# Mutating a nanobody against a bacterial biotin/lipoyl attachment protein

The target is a bacterial biotin/lipoyl attachment protein, or one domain of it: MATTEVTSEVIGSVWKVEKAAGDALAEGDLIMILESMKMEIPVEAPVAGTLSELKVAPEDSVEEDQVLCLIES

The starting binder is a nanobody, numbered sequentially along its chain: QVQLVESGGGLVQPGGSLRLSCAASGFTVSSYTMAWFRQAPGKEREGVSWLGSRGGVRTYVDSVKDRFTISRHNANNTVYLQMNMLKPEDTAIYYCAARDHLGSFQDESAVDYWGQGTQVTVSS

Backbone model:
């Protein structure tokens, strides 16, 4: 059993959140979309598992390397 | 010639800290998924932590979550494992590993390169 931290690669804000805590994820599933410098940046599941925690919500600011969510697999 | 060289192991008391280093040559650590495995006496080698090739993904087994931190320093082509709040159960040989994609790290057959290992012993 392992926990995967999904982090932001950009400084920006959360535009949309497409999944909720408890949702099953397949590798590649869209979790959320960030906005940075007026560009939409998708955040996809890097591994299959369960989305155990969302640490951000729409309109939240995010920093580079900030943990956005946790996946349990 | 690809080479992974671990260092930083040693003897430490319970509750102590160590930082392991994995210096890579022959490839760029940012192009690979870098990982730490460990093998305790009498046990199978297990994956401990993984760092995705471009950043944005860090994985920890539950037994080390919140105590260990994996990181990468691209300028010196080195991966680190900061180990805090060490327990006797963390006693093992720690191996650096590299593979060209993420995926399940329980499958050791997918590892492209292994280091020789560094001993960590947690004992009073």
């Amino acid at each position: 059993m392992a926990t995967t931290e999904v982090t932001s690669e950009v400084i920006g804000s959360v535009w949309k959140v497409e999944k909720a805590a408890g949702d099953a994820l397949a590798e590649g599933d869209l979790i959320m979309i960030l906005e940075s410098m007026k560009m939409e940046i998708p955040v996809e599941a890097p591994v299959a598992g369960t989305l155990s925690e969302l640490k951000v919500a729409p309109e939240d600011s995010v920093e580079e390397d900030q943990v956005l969510c946790l996946i349990e697999s | 010639q690809v080479q992974l060289v671990e260092s930083g192991g040693g003897l430490v008391q319970p509750g102590g800290s160590l930082r392991l280093s994995c210096a890579a040559s022959g490839f760029t650590v940012s192009s690979y998924t870098m990982a730490w495995f460990r093998q305790a006496p009498g046990k199978e080698r297990e994956g401990v932590s993984w760092l995705g090739s471009r950043g944005g993904v860090r994985t920890y087994v539950d037994s080390v979550k919140d105590r260990f931190t994996i990181s990468r320093h691209n300028a010196n082509n080195t991966v680190y494992l900061q180990m805090n709040m060490l327990k006797p159960e963390d006693t093992a040989i720690y191996y650096c590993a590299a593979r060209d994609h993420l995926g399940s790290f329980q499958d050791e057959s997918a590892v492209d390169y292994w280091g020789q290992g560094t001993q960590v012993t947690v004992s009073s």

Every structure and binding effect here is a computer prediction, not a measurement.

## Glutamine 106 to arginine

What change in predicted affinity results from mutating the binder's glutamine 106 to arginine? Predicted affinity falls.

Gln106, in the CDR3 loop, has no lasting contact with the target, and with arginine there the binder cannot be placed reliably. Adding positive charge against an acidic target sounds attractive, but here it is not enough, and the contacts do not explain the loss. The starting design remains the parent, the best so far and the base for the next step.

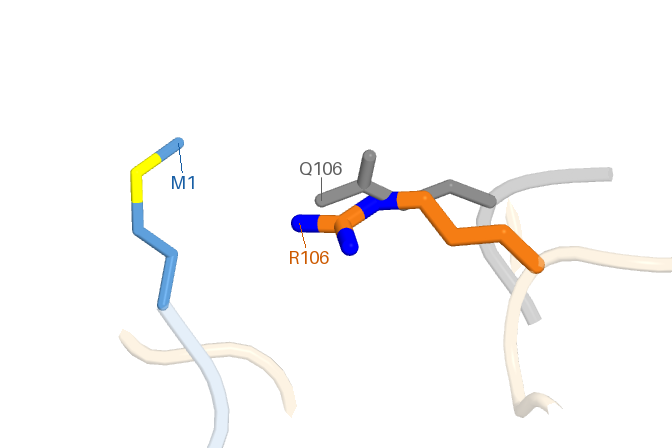
Glutamine 106 to arginine near target Met1, with the old side chain gray, the new one orange and the target's residues blue. These views use one predicted model apiece and draw its polar contacts as dashes; the discussion ignores those that don't recur across predictions.

## Threonine 59 to histidine

How would threonine 59 to histidine change the binder's engagement with the target? It weakens the predicted engagement.

Thr59, in CDR2, hydrogen-bonds to the target's Thr4 and rests against it. With histidine, no dependable binding arrangement emerges. The larger ring may fit poorly where a compact side chain meets the target's strand. Threonine stays.

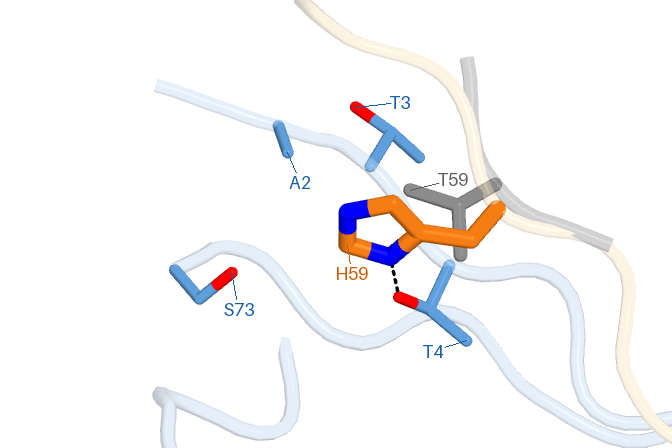
Threonine 59 to histidine beside target Ala2, Thr3, Thr4 and Ser73.

## Glycine 56 to tyrosine, glycine 103 to serine and glutamine 106 to arginine

Is the interaction likely to be reinforced by glycine 56 to tyrosine, glycine 103 to serine and glutamine 106 to arginine together? Yes, it is predicted to be reinforced.

Gly56, in CDR2, holds the target's Thr7 through backbone hydrogen bonds. Tyrosine keeps these, lays its ring against target Glu9 and Glu64, and hydrogen-bonds to Glu64. In CDR3, neither old residue had a steady contact. Now Ser103 grazes target Glu27 and Pro46, while Arg106 leans on target Met1 and hydrogen-bonds to its backbone.

Elsewhere, the binder's Arg54 gains a salt bridge to target Glu9, and its Phe105 settles against target Val47. Tyrosine is an appealing explanation, but this step cannot apportion the credit. All three mutations enter the parent, including the arginine that lost ground alone.

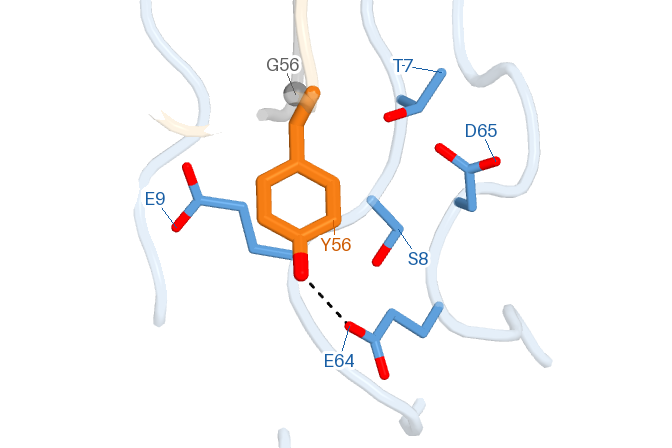
Glycine 56 to tyrosine among target Thr7, Ser8, Glu9, Glu64 and Asp65.

## Arginine 54 to methionine

What would you expect arginine 54 to methionine to do to the strength of binding, if anything? It is predicted to weaken it greatly.

Arg54, in CDR2, forms the salt bridge with target Glu9. Methionine is long and flexible too, but uncharged, and the modelled complex becomes uncertain. This suggests that reach alone is insufficient and that the charge pairing matters. The parent keeps arginine.

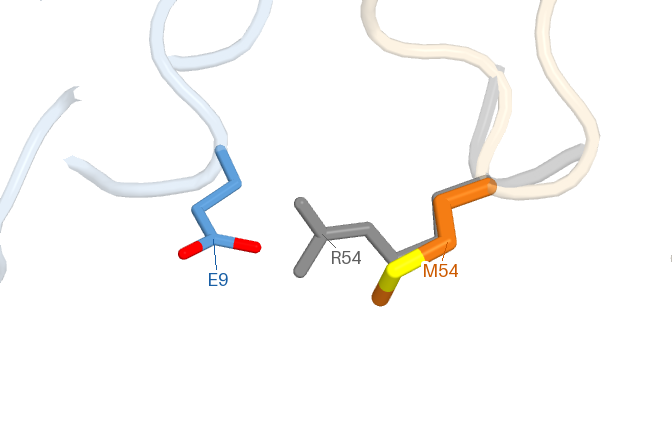
Arginine 54 to methionine beside target Glu9.

## Tyrosine 56 to histidine

Does tyrosine 56 to histidine compromise binding relative to the parent? Yes, the prediction is that it compromises it severely.

Tyr56 lies against target Glu9 and Glu64 and hydrogen-bonds to the latter. Histidine is also aromatic and polar, yet it leaves the binder without a credible placement. Its shorter ring may put its polar atoms in the wrong spot for these glutamates. Tyrosine stays.

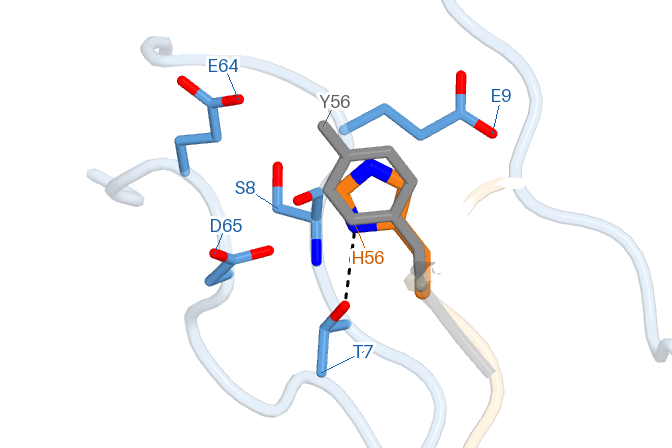
Tyrosine 56 to histidine among target Thr7, Ser8, Glu9, Glu64 and Asp65.

## Threonine 59 to serine

What happens to predicted affinity with threonine 59 to serine? It falls sharply.

Serine retains a hydroxyl that could bond to target Thr4, but lacks threonine's methyl group, and no trustworthy complex results. Since both a larger and a smaller residue lose, the position probably needs threonine's branched shape as well as its polarity. The parent is unchanged.

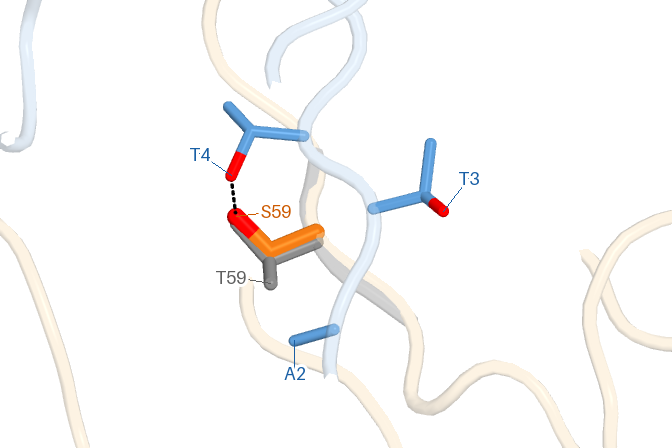
Threonine 59 to serine beside target Ala2, Thr3 and Thr4.

## Arginine 54 to tryptophan and tyrosine 56 to phenylalanine

How would arginine 54 to tryptophan with tyrosine 56 to phenylalanine change engagement? Predicted engagement becomes much weaker.

Tryptophan cannot form the salt bridge to target Glu9, and phenylalanine lacks the hydroxyl to bond with target Glu64. The binder's position becomes unclear. Greasy rings probably suit this acidic patch poorly, though either mutation could be responsible. Neither is kept.

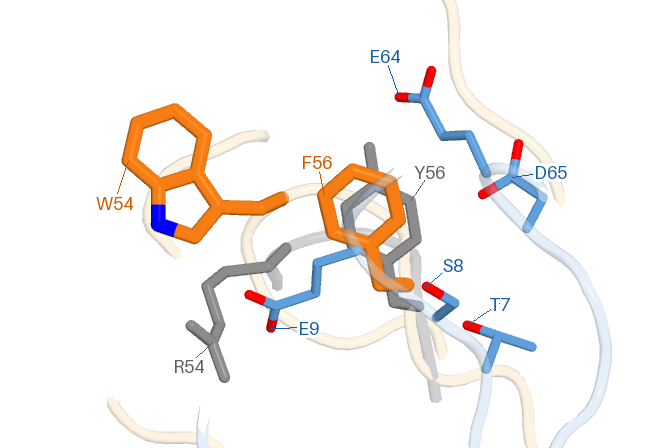
Arginine 54 to tryptophan and tyrosine 56 to phenylalanine, with target Thr7, Ser8, Glu9, Glu64 and Asp65.

## Arginine 54 to lysine and tyrosine 56 to alanine

Are arginine 54 to lysine and tyrosine 56 to alanine likely to reinforce the interaction? No, they are predicted to undermine it badly.

Lysine preserves the positive charge facing target Glu9, but alanine gives up the ring and hydroxyl that meet target Glu64. No convincing arrangement is found. Because the mutations come together, we cannot say whether lysine alone would serve. The parent stands.

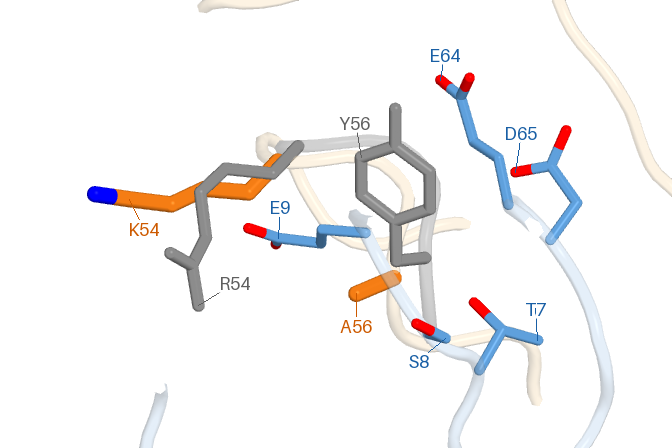
Arginine 54 to lysine and tyrosine 56 to alanine, with target Thr7, Ser8, Glu9, Glu64 and Asp65.

## Valine 29 to threonine and histidine 101 to glutamate

What, if anything, should valine 29 to threonine and histidine 101 to glutamate do to binding strength? They strengthen it in the prediction.

Position 29 lies in CDR1 and position 101 in CDR3. Neither holds a steady contact with the target before or after, so the contacts offer no explanation. An effect on loop shape is possible. Both mutations join the parent.

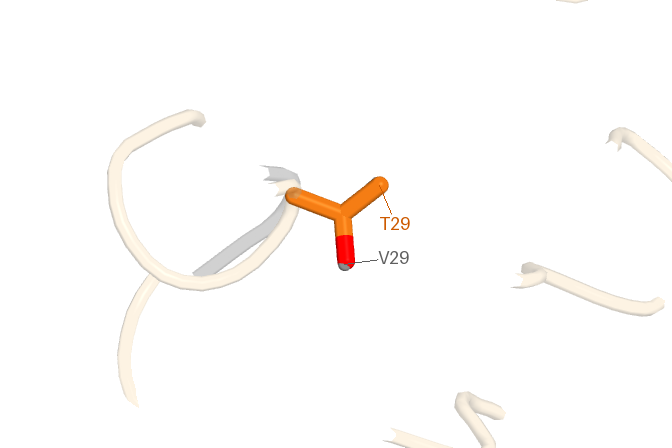
Valine 29 to threonine, with no target residue close enough to be drawn.

## Glycine 52 to serine

Does glycine 52 to serine compromise binding relative to the parent? No, it is a predicted improvement.

Neither residue at this CDR2 position keeps contact with the target, but the binder's framework Asp62 now rests against target Ala2. Serine allows fewer backbone conformations than glycine, so it may steady the segment that runs alongside the target. It is carried forward.

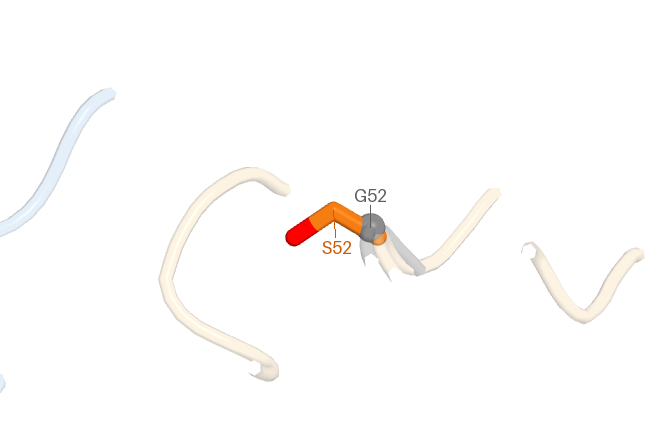
Glycine 52 to serine, with no target residue near enough to show.

## Tyrosine 56 to methionine, arginine 58 to tyrosine and arginine 106 to asparagine

How does predicted affinity respond to tyrosine 56 to methionine, arginine 58 to tyrosine and arginine 106 to asparagine? It drops steeply.

In the parent, Tyr56 lies against target Ser8, Glu9 and Glu64. Arg58, in CDR2, holds target Glu5 by both backbone hydrogen bonding and a salt bridge, while Arg106 only brushes target Ser73. The variant has no reliable placement. Losing polar partners for the glutamates is a plausible cause, but no mutation is isolated. All three are dropped.

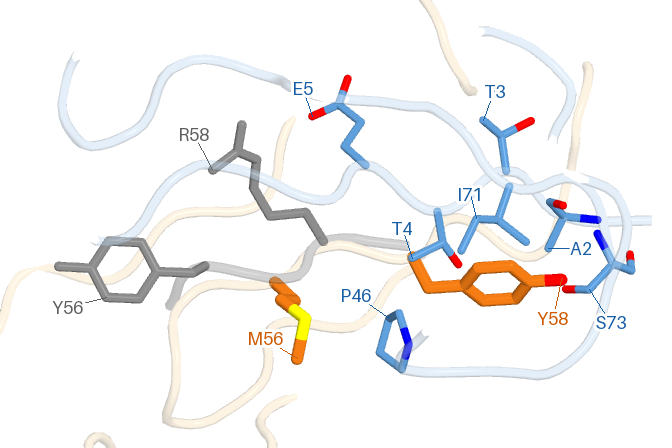
Tyrosine 56 to methionine and arginine 58 to tyrosine, laid onto the parent's pose, with target residues including Thr4, Glu5 and Pro46.

## Tyrosine 56 to glycine

How would tyrosine 56 to glycine change engagement with the target? It greatly weakens the predicted engagement.

This restores the starting residue, whose backbone bonded to target Thr7, but removes the side chain that meets target Ser8, Glu9 and Glu64. The complex is no longer modelled with confidence. Here tyrosine is tested alone, and the parent appears to depend on it. It stays.

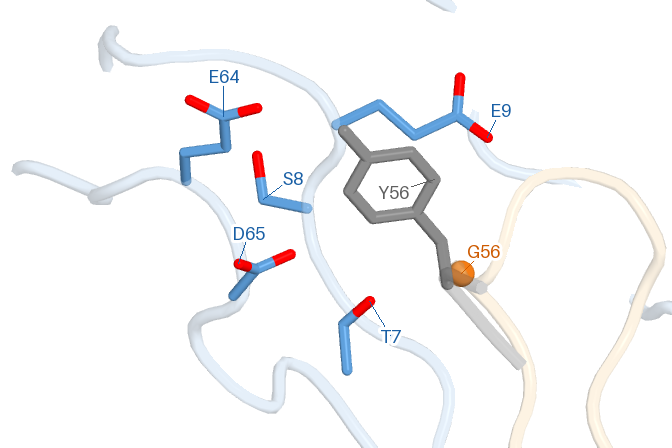
Tyrosine 56 to glycine among target Thr7, Ser8, Glu9, Glu64 and Asp65.

## Tyrosine 56 to asparagine and arginine 106 to tyrosine

Is the interaction likely to be reinforced by tyrosine 56 to asparagine with arginine 106 to tyrosine? No, it is predicted to stay about as it is.

Asn56 keeps the backbone bonds to target Thr7. It gives up target Ser8 and Glu64, but touches and hydrogen-bonds to target Glu9. Tyr106 skims target Ser73, just as arginine does.

A ring at 56 is therefore not essential, at least in this pairing. A well-placed hydrogen bond to either glutamate may be what counts, something histidine presumably cannot arrange. With no clear gain, the parent is retained.

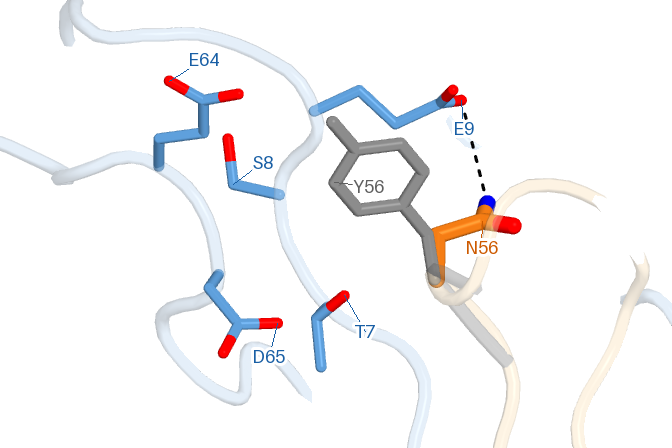
Tyrosine 56 to asparagine among target Thr7, Ser8, Glu9, Glu64 and Asp65.

## Arginine 58 to proline, threonine 59 to serine and arginine 106 to isoleucine

What would you expect from arginine 58 to proline, threonine 59 to serine and arginine 106 to isoleucine? Binding is predicted to weaken drastically.

Proline lacks both a charge and a backbone amide hydrogen, threatening Arg58's whole hold on target Glu5. Serine at 59, facing target Thr4, has already lost on its own, and isoleucine replaces a residue with only a glancing touch on target Ser73. The binder finds no dependable position, the blame cannot be divided, and none of the mutations is kept.

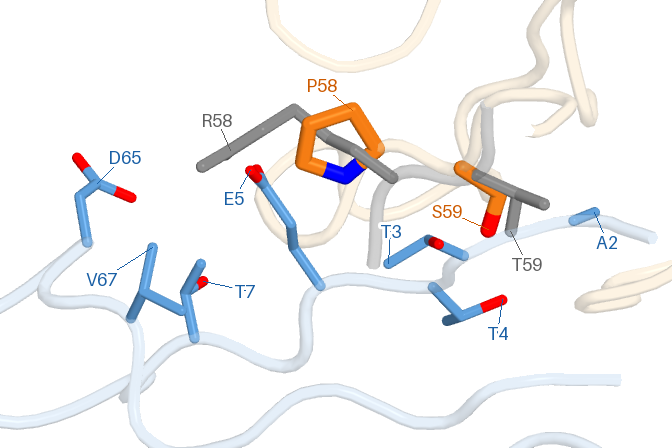
Arginine 58 to proline and threonine 59 to serine, laid onto the parent's pose, with target residues including Thr4, Glu5 and Thr7.

## Alanine 110 to glutamate

Does alanine 110 to glutamate compromise binding relative to the parent? No, predicted binding improves.

This CDR3 position has no persistent target contact with either residue, so the contacts leave the gain unexplained. Evidently an acidic target does not rule out acidic residues away from the interface. Glu110 enters the parent.

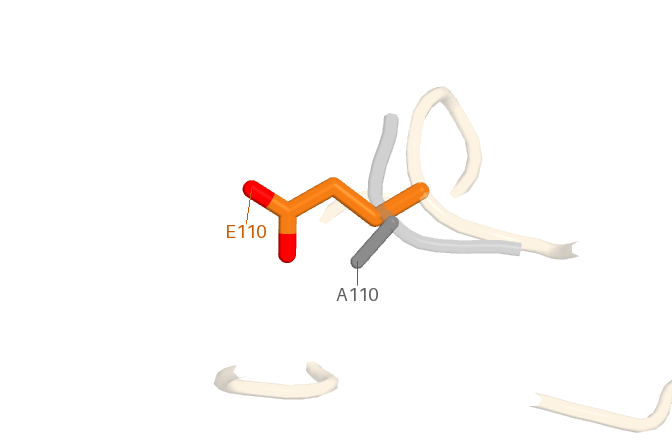
Alanine 110 to glutamate, with no target residue close enough to be drawn.

## Serine 31 to threonine, threonine 33 to valine and serine 53 to proline

What change in predicted affinity follows serine 31 to threonine, threonine 33 to valine and serine 53 to proline? Predicted affinity falls.

Positions 31 and 33 in CDR1 and 53 in CDR2 make no steady target contact, before or after. Proline might distort the loop beside the binder's Arg54, but the contacts cannot tell us. The parent is unchanged.

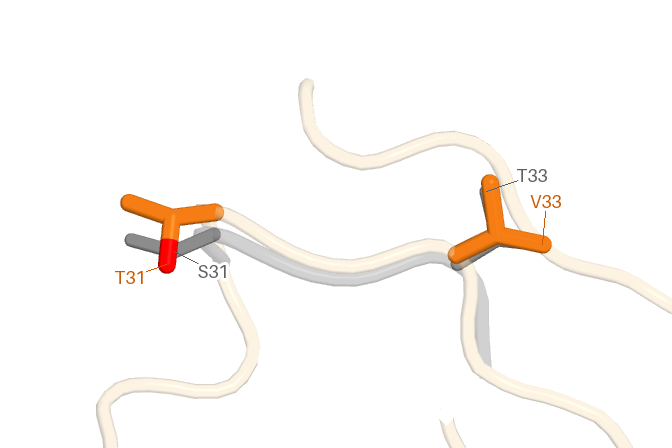
Serine 31 to threonine and threonine 33 to valine, with no target residue near enough to show.

## Arginine 54 to leucine, valine 57 to alanine and arginine 106 to lysine

How would arginine 54 to leucine, valine 57 to alanine and arginine 106 to lysine change engagement? They weaken it markedly in the prediction.

Leu54 loses the salt bridge to target Glu9. Ala57, in CDR2, still touches target Pro46 as valine does. Lys106 loses the hydrogen bond that arginine makes to target Ser73 in this parent.

The unmutated Tyr56 also lets go of target Ser8 and Glu64. Perhaps Arg54 helps hold it in place, although the three mutations cannot be separated. None is carried forward.

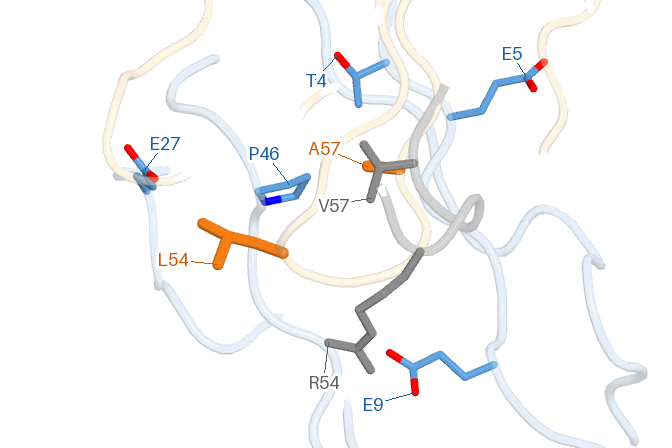
Arginine 54 to leucine and valine 57 to alanine, with target Thr4, Glu5, Glu9, Glu27 and Pro46.

## Arginine 99 to leucine, aspartate 100 to glutamate and aspartate 112 to leucine

Is the interaction likely to be reinforced by arginine 99 to leucine, aspartate 100 to glutamate and aspartate 112 to leucine? Yes, reinforcement is predicted.

None of these CDR3 positions holds the target before or after, but other residues in the loop gain contacts. The binder's Leu102 nestles against target Val47, and its Ser103 hydrogen-bonds to target Glu27. The loop may be reseated, with enough benefit to offset bringing its Glu101 near the like-charged target Glu27. All three mutations are kept.

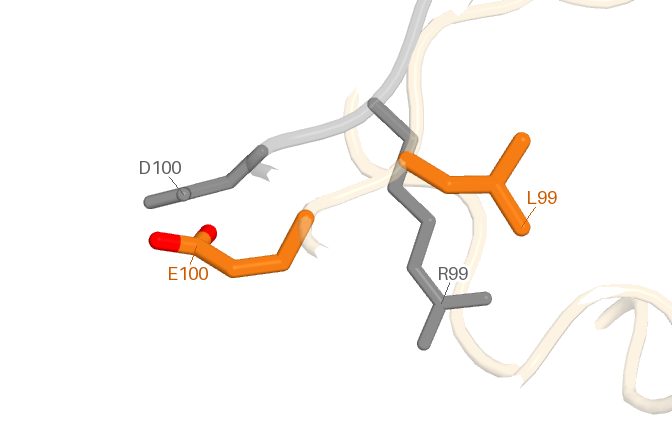
Arginine 99 to leucine and aspartate 100 to glutamate, with no target residue close enough to be drawn.

## The resulting design

That step yields the best design overall, with a confidently modelled interface and predicted binding far better than at the start. It differs from the start by Thr29, Ser52, Tyr56, Leu99, Glu100, Glu101, Ser103, Arg106, Glu110 and Leu112.

Its sequence is: QVQLVESGGGLVQPGGSLRLSCAASGFTTSSYTMAWFRQAPGKEREGVSWLSSRGYVRTYVDSVKDRFTISRHNANNTVYLQMNMLKPEDTAIYYCAALEELSSFRDESEVLYWGQGTQVTVSS

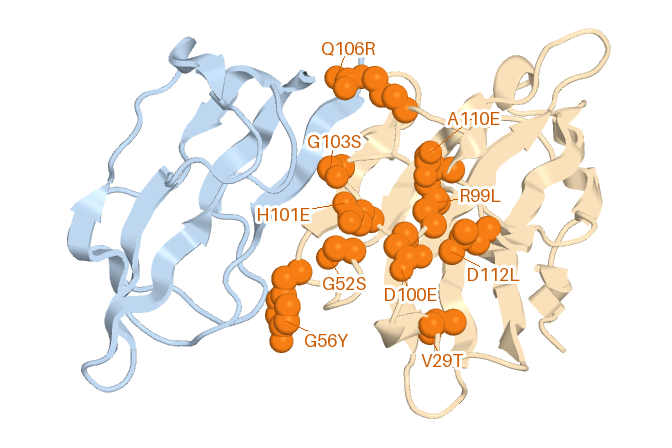
The whole final complex, with the target pale blue, the binder pale orange and the side chains that differ from the start as orange spheres.

## What this target wants from a binder

The predictions favor a binder whose CDR2 and adjoining framework run along the target's N-terminal segment. Binder residues 56, 58, 60 and 62 pair through their backbones with target Thr7, Glu5, Thr3 and Met1, respectively.

Along that segment, they favor side chains that complement the target's glutamates: Arg54 for target Glu9, and Arg58 and Lys65 for target Glu5, though these last two are never tested alone. Position 56 appears to need a well-placed hydrogen-bond donor, with tyrosine best supported and asparagine comparable in one combination. Position 59 prefers compact, branched threonine against target Thr4.

Nonpolar side chains complete the modelled interface, with the binder's Val57 on target Pro46 and its Leu102 and Phe105 on target Val47. Nearby, the binder's Ser103 offers a hydroxyl to target Glu27. Position 106 has shifting contacts and no steady one at the end, while several gains come from positions that do not touch the target.

The predictions disfavor removing the charge at 54, stripping or mismatching the polar side chain at 56, and replacing threonine at 59, even with serine. Proline within the paired segment is also best avoided, on chemical grounds more than from any isolated test.